The target was a RapZ C-terminal domain-containing protein from Nocardiopsis.

Target sequence: MNTLPEDLSGLTDRGAIKVLITSFGALHQDPPSGDAITVDLTKALHNPHTDPKMRTLTGLDHAVRRHMETTPGSRAVVERTVDRVLAAMAYHDGHGELTEVHVYCQGGRHRSVWVAEETAAHLRALGIGVEVEHRHIFRGVVQP

Starting antibody Fv: VH: QITLKESGPTLVKPTQTLTLTCTVSGFSLADYHMHWIRQPPGKALEWLGVITRFGHKNYNAAFMSRLTITKDNSKNQVVLTMNNMDPVDTATYYCARYDSDIQYLDYWGQGTLVTVSS VL: DIQMTQSPSSLSASVGDRVTITCKASQDISNYLAWYQQKPGKAPKLLIYDASNRYTGVPDRFSGSGYGTDFTFTISSLQPEDIATYFCQQAKSPPLTFGQGTKLEIK

Structure prediction before any mutation:
């Protein structure tokens, strides 16, 4: 179960992009378009924004990454996302299509960025080409 | 202090199954991917495969029919099993840790020499 | 599979010399290349990743450069403790592949 199927053999080239992961924030009302695996974090993970030290940071910063590793459910979300991507890739590559993933939280700066980056790093460790776009990572903080 | 240590038999007869154990300390197997690599005498290193932090596997196609990598996070152990050994499989076998932040193998075991002969 | 051709296979140099080792990839690997040092009977150590970044704790005399298919590893001033085998590794796609290695000796 946890080995790459032989029908995914052409998906192991990091230079040949097979997966596109886009992070975004629901509060910006500017979601990416198109059909994708959707990962909704808006109520699934604790928001690090309430920590003053983290408000100006993003899911790329070490402090936020450390916080996200210890947040209940965060590891499981990444694992499930990876499994969903791997299951979809054989179909999409066989039809000449990218596997697209949209990951979102409220603000699009912390949780969704971290989940997108961790998912990409895991896929890249398997030799799968992945591009990541962080749609709202530098937008101002939006209060609910 | 991060350590990786390969252990298992040093002499195997042709057709037998090789089982090697990599025991790690100083980090959690739930957080890192683990690779097996070997080096035949006088030849370049050969990548055998990876088991990811979540248990996904990718094997070198040249070995995939006789190779299995498993792990037990609670025992800090990664296990290589290779069936139907042949004298050409004589090599030093290494386990190595993959650091997902830099995306390279940052720590290796010292390696264990496995000789396959009758 | 991406083949890595490393040269020279062995090298003898004096303390203080500048040493250069090259790797050539059979296809474009961008900057996805690492250099390792392995002393006799010891585990390999990562020196350079992403073609040019020194790993933590690696002395400044070690450097790397290159992009695409041609890569260079340099020791700017050879020290006695640098006796080792050095090898490159492409990290673009599995199977991960390695250069044959360069055995470096001090005259």
């Amino acid at each position: 179960m946890n080995t790459l199927p032989e029908d995914l053999s052409g998906l192991t080239d990091r230079g040949a992009i097979k997966v596109l992961i886009t992070s975004f924030g629901a509060l910006h009302q500017d979601p990416p378009s198109g059909d994708a695996i959707t990962v909704d974090l808006t109520k699934a993970l604790h928001n690090p924004h309430t920590d003053p030290k983290m408000r100006t940071l993003t899911g790329l910063d070490h402090a936020v990454r450390r916080h996200m590793e210890t947040t209940p459910g965060s590891r499981a979300v990444v694992e499930r996302t990876v499994d969903r991507v791997l299951a979809a890739m054989a179909y999409h590559d066989g039809h000449g299509e990218l596997t697209e993933v949209h990951v979102y939280c409220q603000g699009g700066r912390h949780r969704s960025v971290w989940v997108a980056e961790e998912t990409a790093a895991h896929l890249r460790a398997l030799g799968i080409g992945v591009e990541v776009e962080h749609r709202h990572i530098f937008r101002g903080v939006v209060q609910p | 202090q991060i350590t990786l240590k390969e252990s298992g038999p040093t002499l195997v007869k042709p057709t037998q199954t090789l089982t090697l154990t990599c025991t790690v300390s100083g980090f959690s197997l739930a957080d890192y991917h683990m690779h097996w690599i070997r080096q035949p005498p006088g030849k370049a290193l050969e990548w055998l495969g990876v088991i990811t932090r979540f248990g996904h596997k990718n094997y070198n196609a040249a070995f995939m029919s006789r190779l299995t990598i498993t792990k037990d996070n609670s025992k800090n152990q990664v296990v290589l099993t290779m069936n139907n050994m042949d004298p050409v499989d004589t090599a030093t076998y290494y386990c190595a840790r993959y650091d997902s932040d830099i995306q390279y193998l940052d720590y290796w075991g010292q390696g264990t020499l496995v000789t396959v002969s009758s | 599979d991406i083949q890595m051709t490393q040269s020279p296979s062995s090298l003898s140099a004096s303390v203080g010399d500048r040493v250069t080792i090259t790797c050539k990839a059979s296809q474009d690997i961008s900057n996805y290349l690492a250099w390792y040092q392995q002393k006799p009977g010891k585990a390999p150590k990562l020196l350079i990743y992403d073609a040019s970044n020194r790993y933590t704790g690696v002395p400044d005399r070690f450097s790397g450069s290159g992009y695409g298919t041609d890569f260079t590893f340099t020791i700017s001033s050879l020290q006695p403790e640098d006796i080792a085998t050095y090898f490159c590794q492409q990290a673009k796609s599995p199977p991960l592949t390695f250069g044959q290695g360069t055995k470096l000796e001090i005259k």

Every structure and binding effect described here was predicted by computation, and none was measured.

Against the starting sequence, L:p.Lys92Arg was predicted to make a better binder. (H: and L: mark the antibody's heavy and light chains, each numbered sequentially; unprefixed residues belong to the target.) In CDR-L3, L:Lys92 had only grazed Arg14 and Gly15. Arginine formed a salt bridge with Asp13, made a backbone hydrogen bond with Arg14 and rested against Gly15, while L:Ser93 gained a hydrogen bond to the Thr12 backbone. Firmer anchoring of this target loop probably explained the gain. The variant became the parent sequence, the basis for subsequent edits.

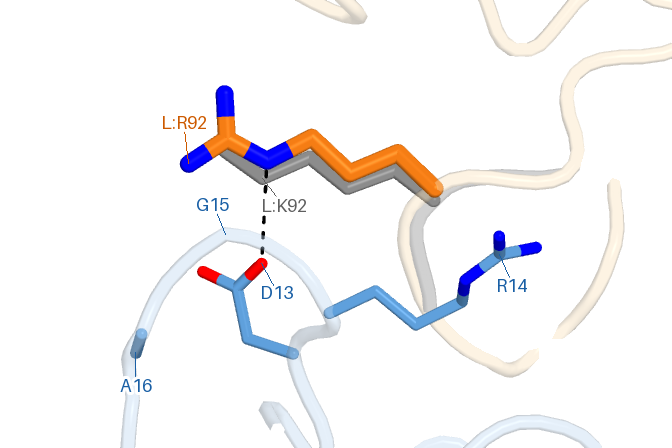
L:p.Lys92Arg beside Asp13, Arg14 and Gly15, with the old side chain gray, the new one orange and target residues blue. Each close-up shows one of several predicted models, with close polar atoms joined by dashes; only those that persist from model to model count as bonds in the text.

The L:p.Pro94Ala variant was expected to bind about as strongly as the parent sequence. The CDR-L3 proline had lain against Thr12 and Gly127, whereas alanine made a backbone hydrogen bond with Arg124 in a different binding pose. One arrangement apparently substituted for the other, and proline stayed.

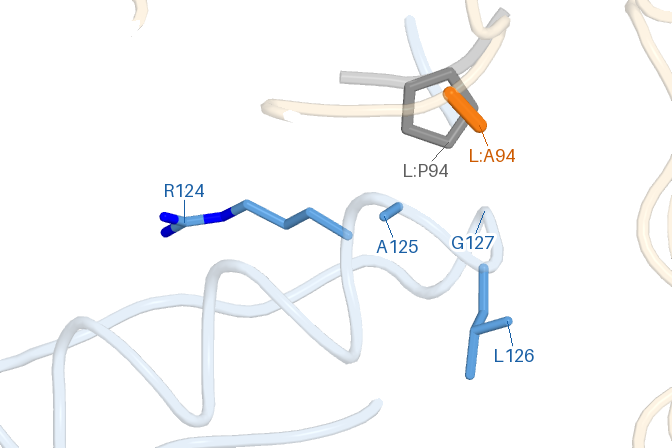
L:p.Pro94Ala near Arg124 and Gly127, with the old binder laid onto the new pose.

Incorporating H:p.Arg53Tyr left predicted affinity essentially unaltered. Both side chains leaned on His122 from CDR-H2. Tyrosine removed a positive charge from beside Arg75, which gained a hydrogen bond to the H:Ala30 backbone. H:His56 also reached Val82 and exchanged its packing against His122 for a hydrogen bond. These adjustments brought no net benefit, and the edit was dropped.

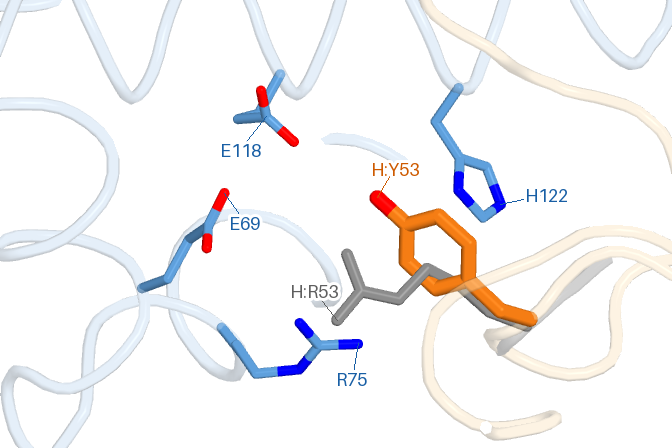
H:p.Arg53Tyr with Glu69, Arg75, Glu118 and His122.

For L:p.Ser93Lys, the prediction was enhanced binding. This CDR-L3 position lost its hydrogen bond to the Thr12 backbone but remained against Asp13, and H:Asp31 came near the similarly charged Glu69. A longer side chain may have fitted better beside Asp13, although no salt bridge formed and the contacts did not explain the gain. The edit was carried forward.

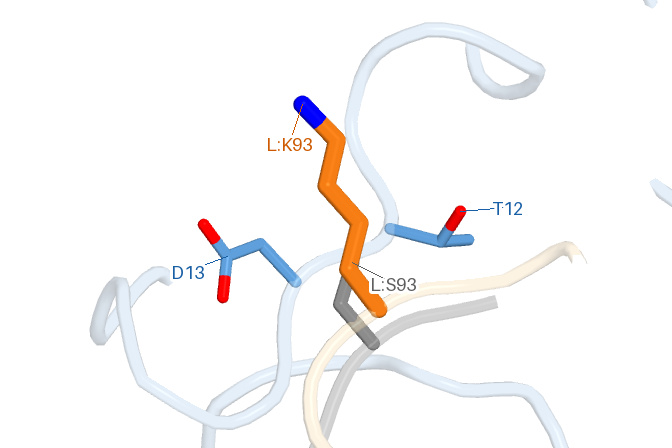
L:p.Ser93Lys beside Thr12 and Asp13.

With H:p.Arg53Tyr + L:p.Lys93Ser + L:p.Pro94Tyr, the modelled association seemed to hold. H:Arg53 had formed salt bridges with Glu69 and Glu118 in this parent sequence, and tyrosine kept only the His122 contact. L:Ser93 still touched Asp13, while L:Tyr94 hydrogen-bonded to the backbones of Thr12 and Ala125 and lay along Ala125, Leu126 and Gly127. Gains may have offset losses, and none of the edits was retained.

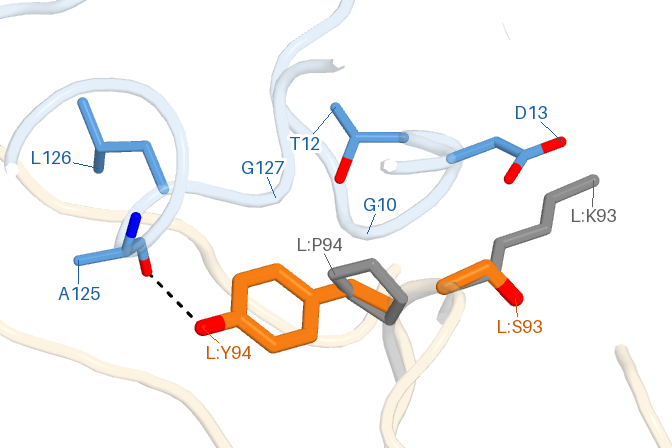
L:p.Lys93Ser + L:p.Pro94Tyr with Thr12, Asp13 and Ala125 to Gly127.

L:p.Tyr32Thr yielded a binder predicted to grip the target far less firmly. The CDR-L1 tyrosine had rested against Arg14, but threonine made no lasting contact with the target. An aromatic ring offers arginine a broad surface and a possible cation–π interaction, which a short side chain presumably could not replace. Tyrosine was kept.

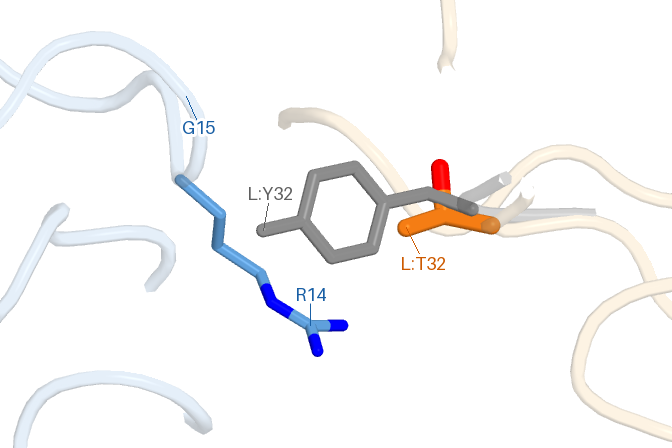
L:p.Tyr32Thr near Arg14 and Gly15.

Against the parent sequence, H:p.Asp101Glu was predicted to leave binding much the same. The CDR-H3 aspartate had formed a salt bridge with Arg65, which the longer glutamate merely brushed despite carrying the same charge. This suggested that the bridge contributed little. The edit was not adopted.

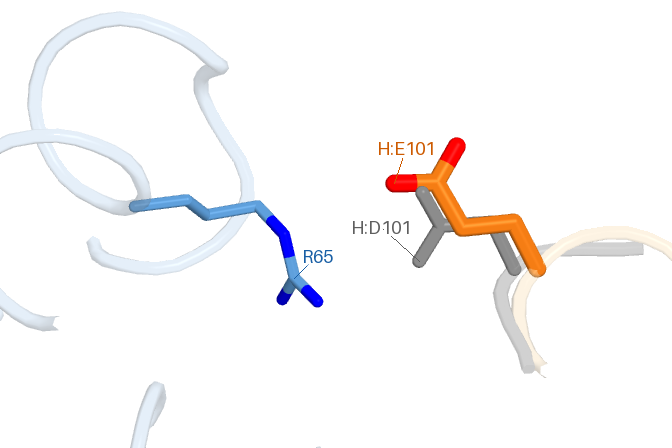
H:p.Asp101Glu with Arg65.

The L:p.Lys93Ile variant was computed to bind about as strongly as the parent sequence. Isoleucine sat against Asp13 as lysine had, while H:Gln103 lost contact with Arg124. Since an uncharged side chain served equally well, positive charge seemed inessential here. Lysine remained in place.

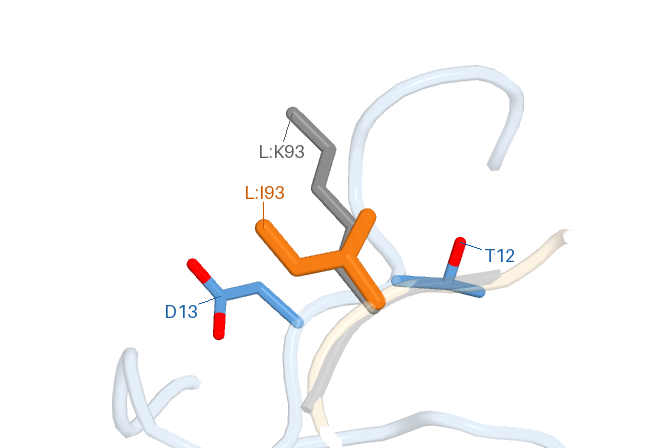
L:p.Lys93Ile beside Thr12 and Asp13.

Incorporating H:p.Gln103Glu + L:p.Leu33Phe + L:p.Arg92Lys boosted predicted affinity. In CDR-H3, glutamine's hydrogen bonds to Arg14 and its packing against Arg14 and Arg124 gave way to a glutamate salt bridge with Arg14. Neither leucine nor phenylalanine at the CDR-L1 position steadily touched the target. The restored L:Lys92 kept the Asp13 salt bridge and the backbone bond with Arg14, although L:Ala91 lost its own hydrogen bond to Arg14. The new charge pair was a plausible cause, but no variant isolated it. All three edits entered the parent sequence.

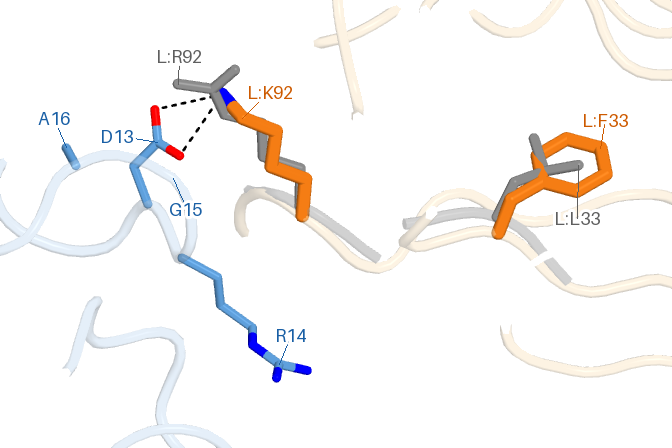
L:p.Leu33Phe + L:p.Arg92Lys with Asp13, Arg14 and Gly15.

For H:p.Phe54Leu + L:p.Lys93Ser + L:p.Pro94Tyr, the prediction was reduced binding. In CDR-H2, H:Phe54 had covered Arg75, Val78, Glu79 and His122, and the smaller leucine reached only the last two. H:His33 and H:Arg53 also lost their packing against His122. L:Ser93 stayed against Asp13, and L:Tyr94 again engaged Thr12 and Ala125 to Gly127. Since the same light-chain pair had been tolerated in an earlier combination, thinner packing on the target helices was a likely but unproven cause. The set was rejected.

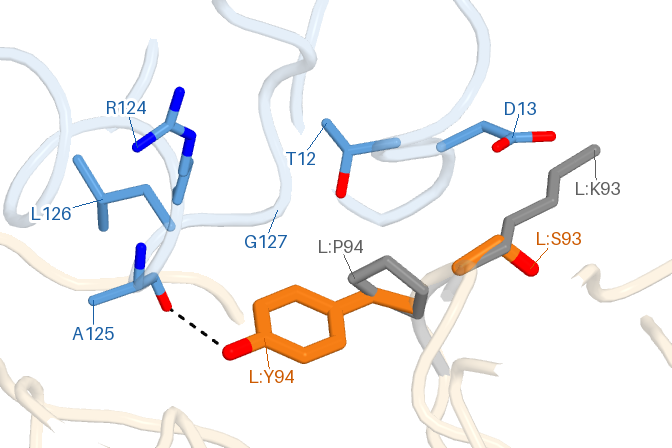
L:p.Lys93Ser + L:p.Pro94Tyr with Thr12, Asp13 and Arg124 to Gly127.

With L:p.Lys93His, the modelled association seemed to deteriorate sharply. Histidine touched Asp13, just as serine, lysine and isoleucine had, so the contacts did not account for the loss. Its rigid ring may have suited the site poorly. The parent sequence was left unchanged.

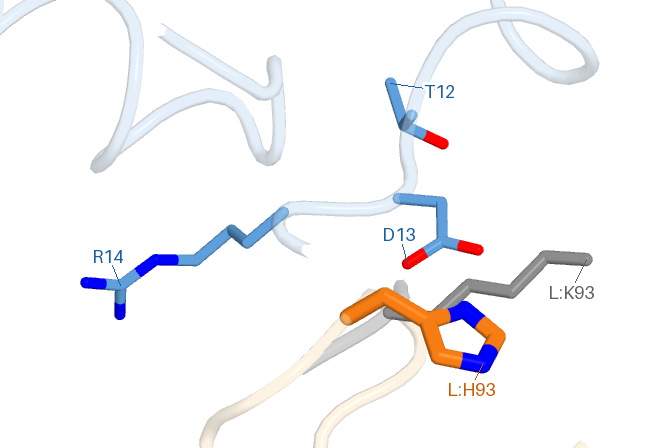
L:p.Lys93His beside Thr12, Asp13 and Arg14.

H:p.Asp101Pro yielded a binder expected to grip the target about as firmly as the parent sequence. Proline gave up the Arg65 salt bridge and found no stable contact in return. Together with the glutamate result, this implied that the bridge was dispensable. Aspartate nevertheless stayed.

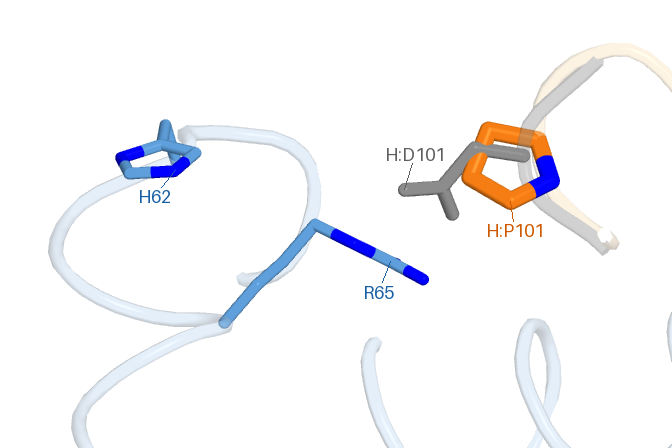
H:p.Asp101Pro near His62 and Arg65.

Against the parent sequence, H:p.Asp31Glu + H:p.Val50Lys + H:p.Tyr98Ile was predicted to give a far poorer binder. Previously, H:Asp31 in CDR-H1 had paired with Arg75, H:Val50 in CDR-H2 had skimmed Ala125 and Leu126, and H:Tyr98 in CDR-H3 had pressed against Ala125. The variant could not be placed reliably on the target, so its contacts were unknown. A long, charged lysine beside a nonpolar patch may have been disruptive, but either other edit could have contributed. All were discarded.

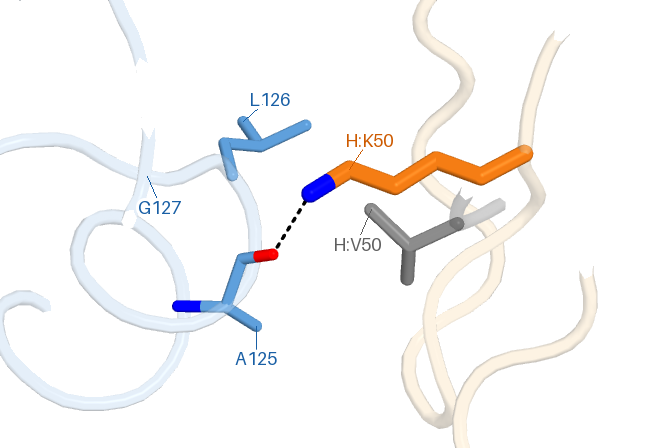
H:p.Val50Lys with Ala125, Leu126 and Gly127.

The L:p.Tyr32Asn variant was predicted to bind less strongly. Asparagine made only glancing contact with Arg14, where tyrosine had packed against it. As with threonine, a small polar side chain seemed a poor substitute for the ring, and the edit was set aside.

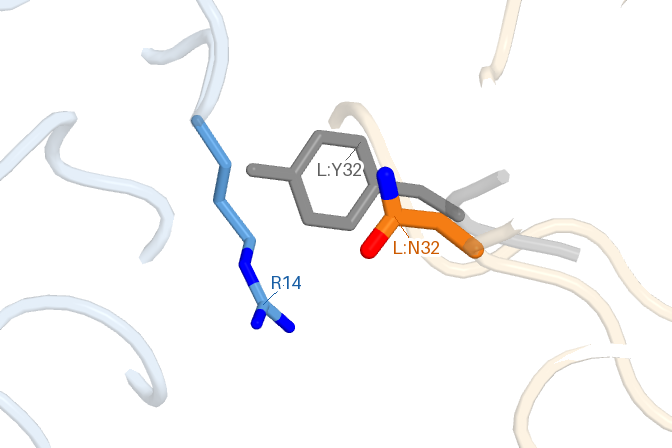
L:p.Tyr32Asn beside Arg14.

The best design overall differed from the start by H:p.Gln103Glu + L:p.Leu33Phe + L:p.Ser93Lys, with L:Lys92 back in place, and was predicted to bind far better.

Final antibody Fv: VH: QITLKESGPTLVKPTQTLTLTCTVSGFSLADYHMHWIRQPPGKALEWLGVITRFGHKNYNAAFMSRLTITKDNSKNQVVLTMNNMDPVDTATYYCARYDSDIEYLDYWGQGTLVTVSS VL: DIQMTQSPSSLSASVGDRVTITCKASQDISNYFAWYQQKPGKAPKLLIYDASNRYTGVPDRFSGSGYGTDFTFTISSLQPEDIATYFCQQAKKPPLTFGQGTKLEIK

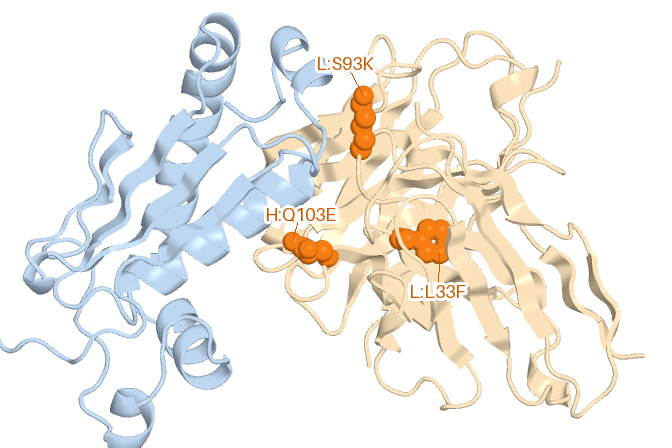
The whole final complex, with the target pale blue, the binder pale orange and side chains that differ from the start as orange spheres.

The predictions favored a binder that held both the target's Thr12 to Gly15 loop and its helices. At the loop, this meant an aromatic L:Tyr32 and an acidic H:Glu103 around Arg14, though the glutamate was tested only in combination. Asp13 was met by a basic residue at L:92 and by lysine or isoleucine at L:93. On the helices, the favored design kept the aromatic H:Phe54 across Arg75, Val78, Glu79 and His122, with H:Tyr98 against Ala125. H:His33, H:Thr52 and H:His56 surrounded His122 but were never varied. H:53, H:101 and L:94 tolerated the substitutions tried singly, without benefit. The predictions argued against small polar residues at L:32 and histidine at L:93 and, less certainly, against shrinking H:Phe54 or placing a charge at H:50.